# Side-chain edits in a minibinder against a fasciclin domain-containing protein

The target was a fasciclin domain-containing protein from Gammaproteobacteria.

Target sequence: MKVRALFPATALCTIFALAGAPAAQAGGEKVSLVQKAIELNTEGPYVGAFDTLIAAVLAADPAVVSTLSDNSQETVFAPTDDAFAELDLTSDNIDDLDQATLTTVLLYHVAPGRRYAEDVVSGDRIRTLLKGKKGFFQVNGTVLTDNLGRTSNIIVTDQEADNGVIHAIDSVLLPVAP

Starting binder sequence: SPAERERLLREVEREFRELERVFPASMLRMVERAIEKGRLEEVERLYEAMGGRFQREFRRFYEALMRYAQ

All structures and binding effects described here came from computation rather than measurement.

## Around the target's Gln35 and Asp95

The first mutant combined leucine 9 to alanine with glycine 51 to threonine, a pair predicted to enhance affinity. In helix 1, Ala9 kept the leucine's packing against target Val3 but no longer reached Arg4. Loop residue Gly51 had only grazed target Gln35, whereas Thr51 hydrogen-bonded to it through its own main chain, and also to the backbone of target Lys30. These bonds may have anchored the loop, although neither edit was tested alone. The mutant became the template, the best design so far and the basis for further edits.

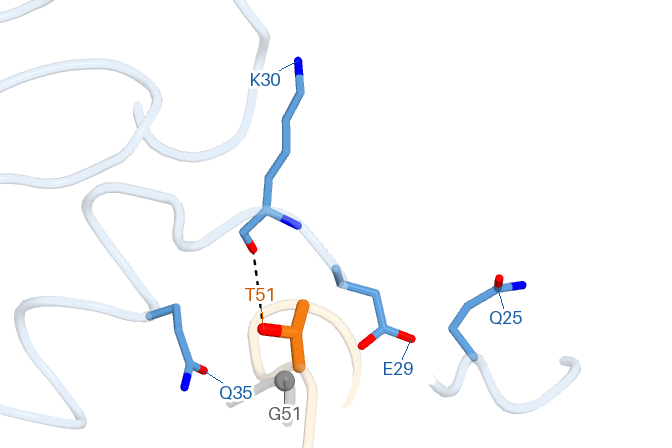
Glycine 51 to threonine near target Lys30 and Gln35, with the old residue in gray, the new in orange and the target's residues in blue. Dashes in these pictures mark polar contacts in a single prediction; a bond that most other predictions lack is treated as absent in the text.

Alanine 34 to arginine, in helix 2, was expected to raise affinity for the target. The alanine had made no lasting contact, while the arginine hydrogen-bonded to the backbone of target Ser91 and formed a salt bridge with Asp95. A long, positive side chain apparently suited this acidic patch, and the edit was carried forward.

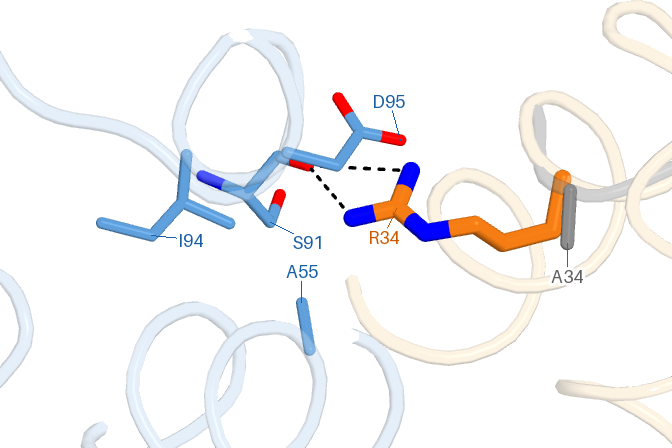
Alanine 34 to arginine beside target Ser91 and Asp95.

## The target's N-terminal segment

Under isoleucine 35 to proline, predicted affinity fell sharply. Ile35 had packed against target Leu6 and Phe7, and the mutant could not be placed on the target with confidence. Proline lacks the amide hydrogen that a helix needs, so it probably distorted helix 2 besides removing a hydrophobic contact.

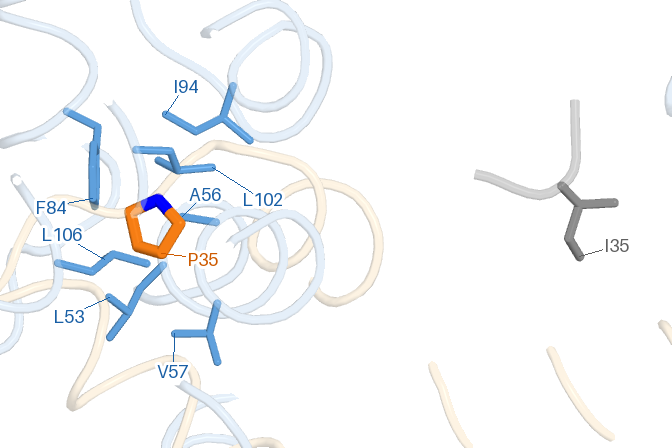
Isoleucine 35 to proline, with the mutant laid onto the earlier design's pose, near target Leu53, Val57 and Ile94.

The leucine 40 to serine mutant was modelled to bind far less tightly than the template. In helix 3, Leu40 had only brushed target Phe7, and Ser40 lay against Ile15, while binder Met30 and Arg34 both lost target Ser91. The local contacts explained little; the leucine may have supported the binder's own fold.

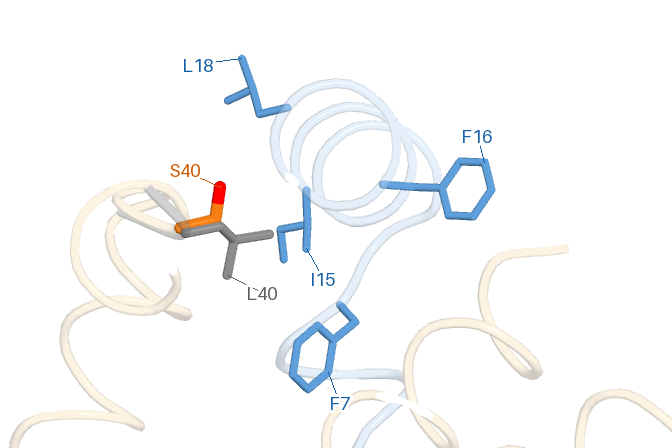
Leucine 40 to serine among target Phe7, Ile15, Phe16 and Leu18.

The tyrosine 62 to serine form also performed far worse in the predictions. Tyr62, in helix 4, had scarcely met target Gly20, and Ser62 rested on Ala19. The binder shifted, and helix 1 lost contacts with target Val3 and Arg4, suggesting that the ring had helped to position the helices.

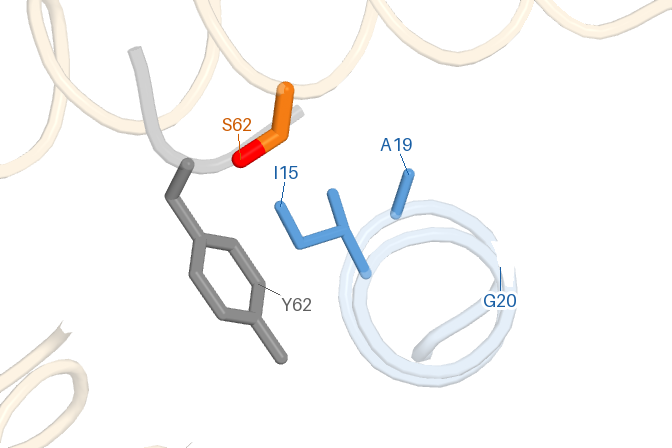
Tyrosine 62 to serine near target Ile15, Ala19 and Gly20.

Glutamate 13 to aspartate, together with methionine 50 to lysine, was computed to be strongly affinity-reducing. Binder Glu13 had lain against target Met1 and Val3 and hydrogen-bonded to the Val3 backbone, while Met50 had packed on target Ile38. No reliable binding arrangement emerged. A shortened reach at position 13 or a charge beside the nonpolar Ile38 could each have been responsible.

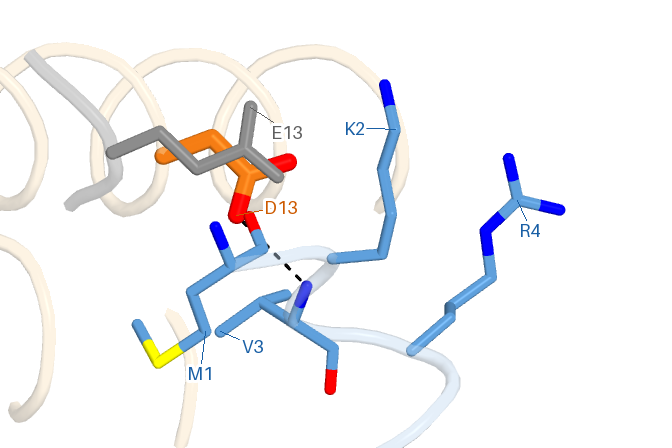
Glutamate 13 to aspartate beside target Met1, Lys2, Val3 and Arg4.

## The loops flanking helix 2

Proline 24 to aspartate was expected to lower affinity considerably. The proline had rested on target Thr42 and Val47, whereas the aspartate lost this packing and brought a negative charge close to target Asp51, where repulsion probably added to the cost.

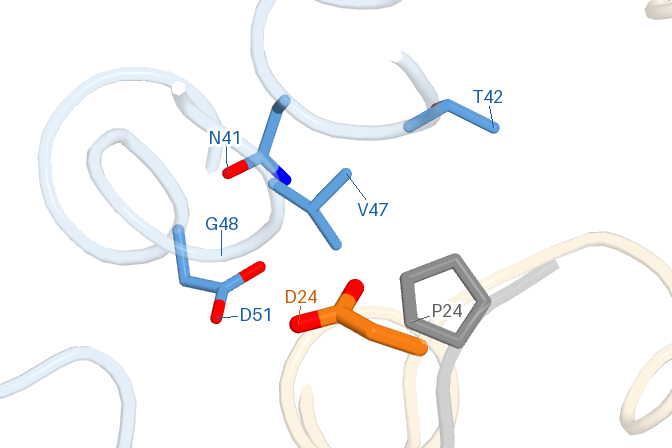
Proline 24 to aspartate near target Thr42, Val47 and Asp51.

With proline 24 to methionine, modelled affinity again dropped steeply. Met24 still packed on target Thr42 and Val47, but neighbouring Phe23 lost Thr42, and helix 1 lost contacts with target Val3 and Arg4. Since both a charged and a hydrophobic replacement fared badly, proline's contribution was probably the shape its ring imposed on the loop.

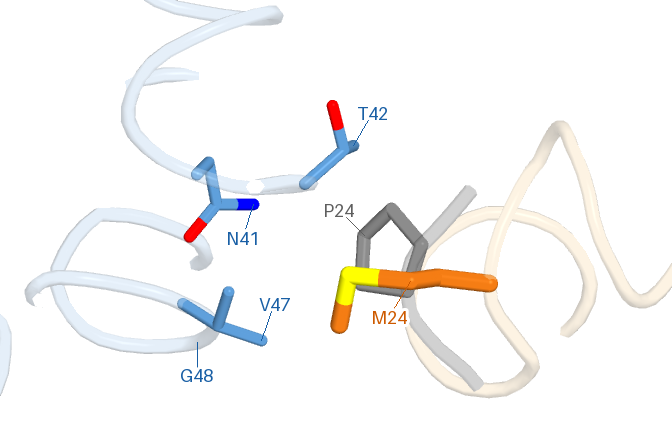
Proline 24 to methionine near target Thr42 and Val47, with the old binder laid onto the new pose.

The arginine 39 to glutamine mutant was predicted to bind much more weakly than the template. Arg39 had hydrogen-bonded to the backbone of target Asp95, and Gln39 still formed a hydrogen bond with that residue. A neutral amide presumably could not replace the attraction of a positive charge to this acidic surface.

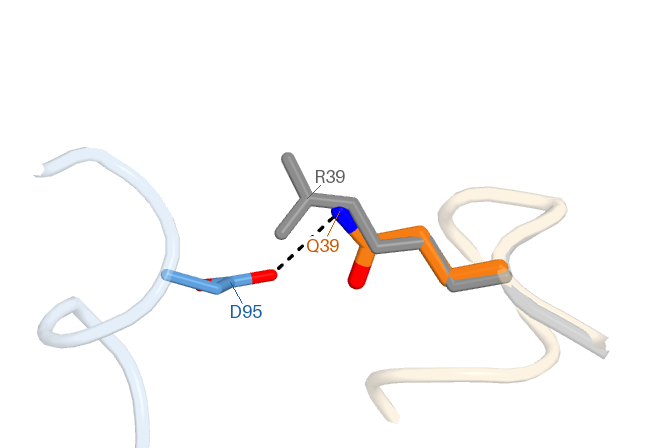
Arginine 39 to glutamine beside target Asp95.

## Helices 1 and 2

The form carrying glutamate 13 to tryptophan and arginine 33 to tyrosine was computed to perform far worse than the template. Trp13 covered target Met1, Lys2 and Val3 but gave up the glutamate's hydrogen bond to the Val3 backbone. Tyr33 hydrogen-bonded to the backbone of target Asp92, in place of the arginine's packing and salt bridge. Either lost polar interaction might have mattered, and their effects could not be separated.

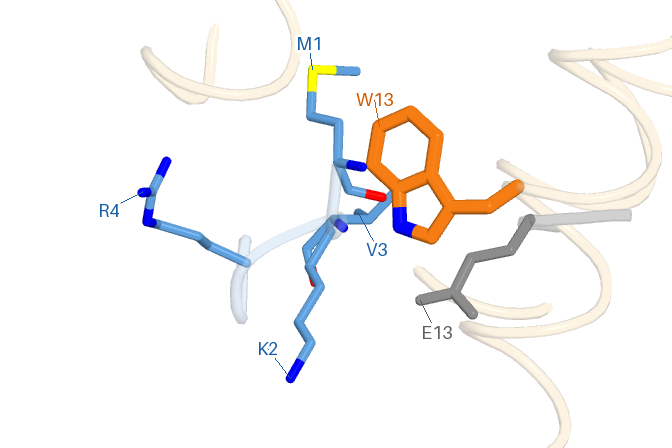
Glutamate 13 to tryptophan against target Met1, Lys2 and Val3.

Lysine 37 to asparagine was an affinity-reducing edit in the predictions, though a less severe one. The lysine had formed a salt bridge with target Asp95 and a hydrogen bond to the Asp92 backbone. The shorter, uncharged asparagine held no persistent contact, which again suggested a need for reach and positive charge here.

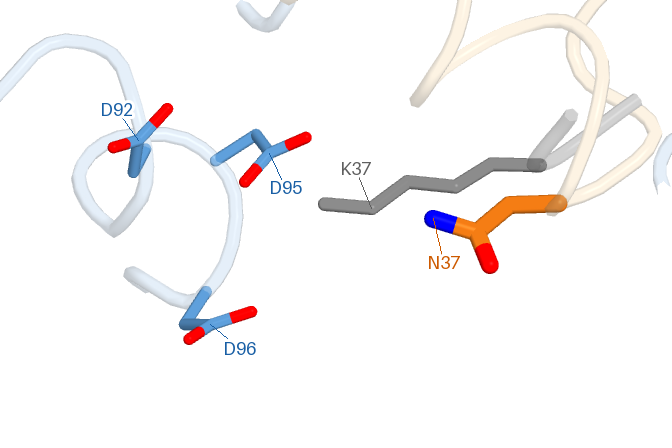
Lysine 37 to asparagine near target Asp92, Asp95 and Asp96.

Arginine 29 to histidine was expected to raise affinity. Arg29 had not engaged the target steadily, whereas His29 hydrogen-bonded to target Asp92, and binder Lys37 gained packing against Asp95. The compact imidazole may have held a hydrogen-bonding group in place better than the flexible arginine, so charge alone did not seem to govern this patch. This mutant became the template.

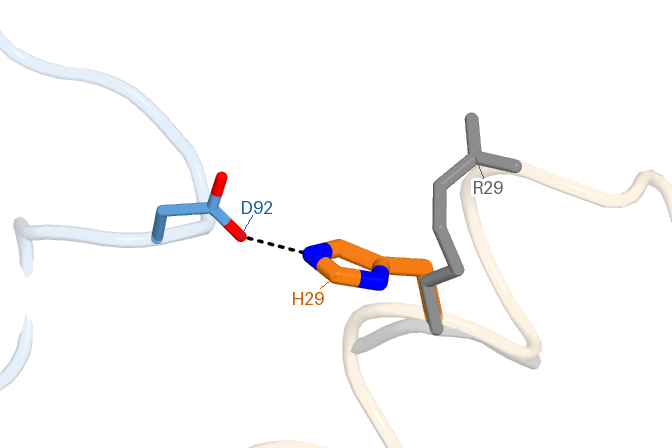
Arginine 29 to histidine beside target Asp92.

Under phenylalanine 16 to asparagine, computed affinity declined markedly. The ring had packed on target Met1; the asparagine touched Met1 and Val3 and hydrogen-bonded to the Met1 backbone. However, the binder moved, and its Glu6, Ala9 and Glu13 lost interactions with target Arg4 and Val3. Hydrophobic bulk at this position probably helped to seat helix 1.

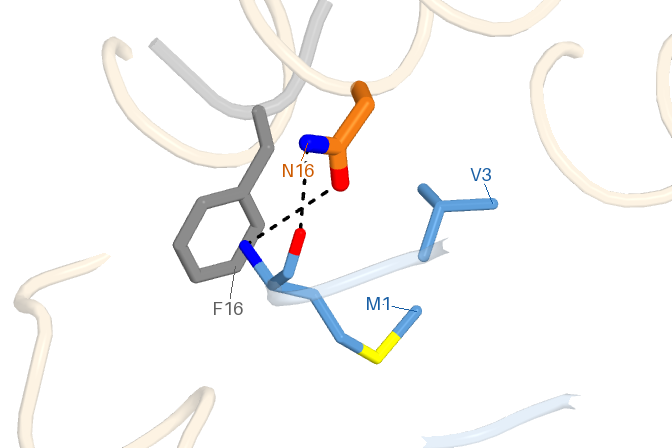
Phenylalanine 16 to asparagine beside target Met1 and Val3.

## Helix 4 and the first two helices

The tyrosine 68 to phenylalanine mutant was predicted to bind about as tightly as the template, which was retained. Both rings packed on target Val3 and Phe7, so the hydroxyl group appeared dispensable.

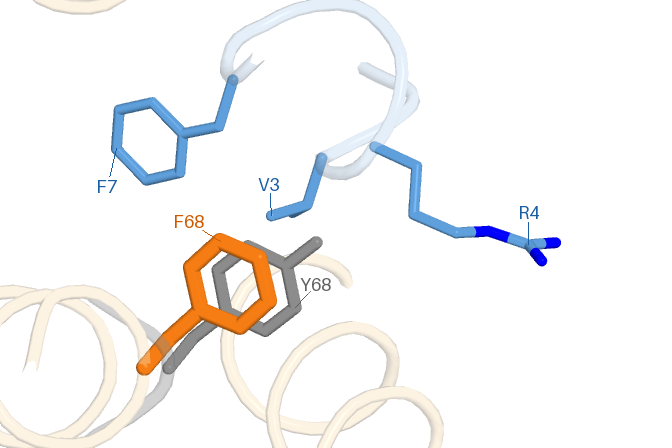
Tyrosine 68 to phenylalanine near target Val3, Arg4 and Phe7.

The form combining glutamate 6 to leucine with phenylalanine 16 to glutamine fared far worse in the modelling. Binder Leu6 lost the glutamate's salt bridge to target Arg4, and Gln16 left target Met1, only skimming the target's Leu6. The binder shifted, as it had with asparagine at position 16. This fitted a need for a hydrophobic residue there, although the missing salt bridge may have contributed.

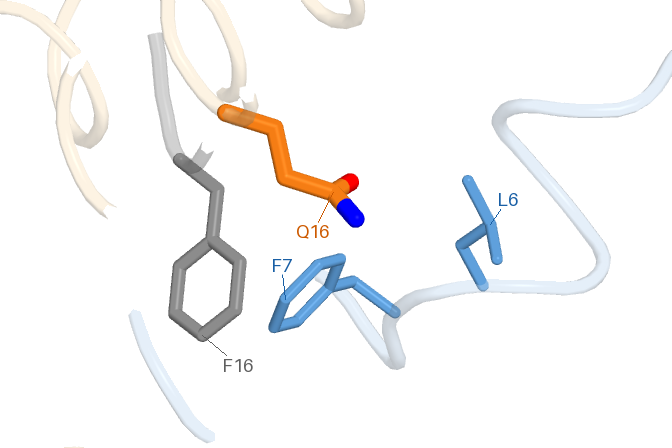
Phenylalanine 16 to glutamine near target Leu6 and Phe7, with the old binder laid onto the new pose.

Methionine 30 to glutamine was predicted to be a strongly affinity-reducing edit. Met30, in helix 2, had packed against target Ile54, Ala55 and Ser91. Gln30 hydrogen-bonded to Ser91 and Asp92 but abandoned the two nonpolar residues, and the new bonds apparently did not repay that loss.

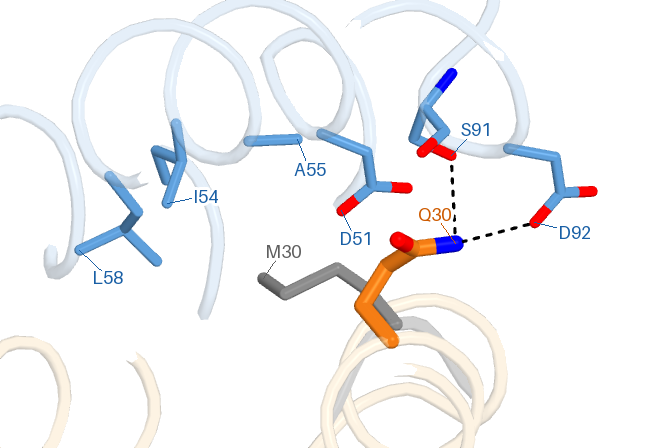
Methionine 30 to glutamine among target Ile54, Ala55, Ser91 and Asp92.

Valine 12 to threonine was expected to leave affinity essentially intact. These similarly shaped side chains both packed on target Val3, which seemed to tolerate the added hydroxyl. The template was kept.

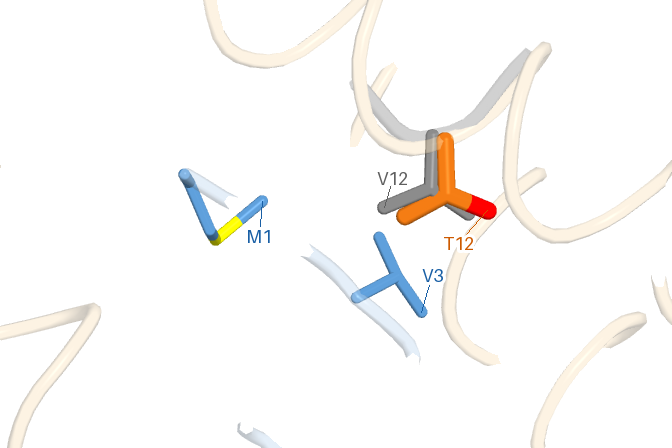
Valine 12 to threonine near target Met1 and Val3.

Under glutamine 55 to arginine, predicted affinity hardly moved, and the edit was not adopted. Gln55, in helix 4, had no stable target contact, and Arg55 only grazed target Gln25, probably too lightly to matter.

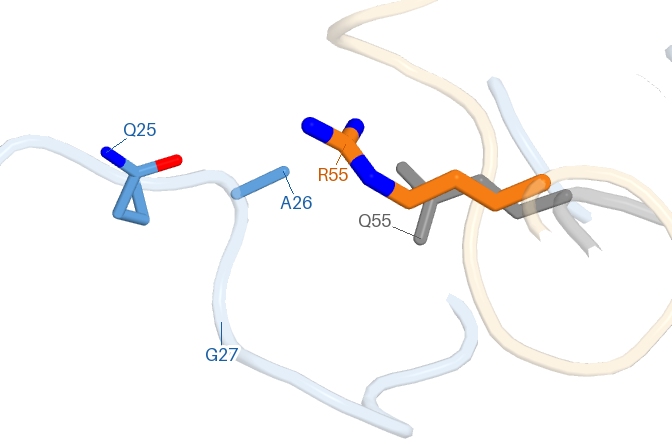
Glutamine 55 to arginine near target Gln25, Ala26 and Gly27.

## What the target favored

The best design carried leucine 9 to alanine, arginine 29 to histidine, alanine 34 to arginine and glycine 51 to threonine. It was predicted to bind far better than the starting design, with a confidently modelled interface.

Final binder sequence: SPAERERLAREVEREFRELERVFPASMLHMVERRIEKGRLEEVERLYEAMTGRFQREFRRFYEALMRYAQ

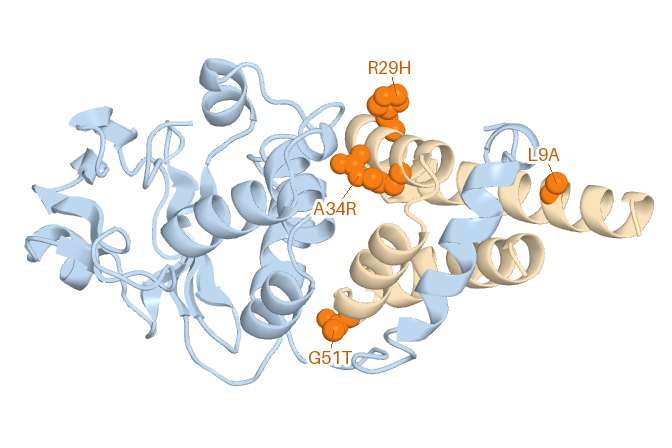
The final complex, with the target in pale blue, the binder in pale orange and the side chains that differ from the start as orange spheres.

At the target's Ser91, Asp92, Asp95 and Asp96, the predictions favored long, positive side chains at binder positions 34, 37 and 39, with a hydrogen-bonding histidine at 29. Beside them, target Ile54 and Ala55 were better served by the nonpolar Met30 than by an amide.

Along the target's N-terminal segment, the predictions favored hydrophobic packing from binder Phe16 and Ile35, and accepted either aromatic ring tested at 68 and threonine at 12. Binder Glu6, Glu13, Arg33 and Met50 seemed worth keeping, and Ala9 and Thr51 worth including, though each was changed only as part of a pair.

The edits to avoid, by these predictions, were proline at position 35, polar replacements at 16 and 30, loss of positive charge at 37 or 39, replacement of Pro24, and shrinking Leu40 or Tyr62 to serine. Those two large residues hardly touched the target, yet may have maintained the shape that presented the rest of the interface.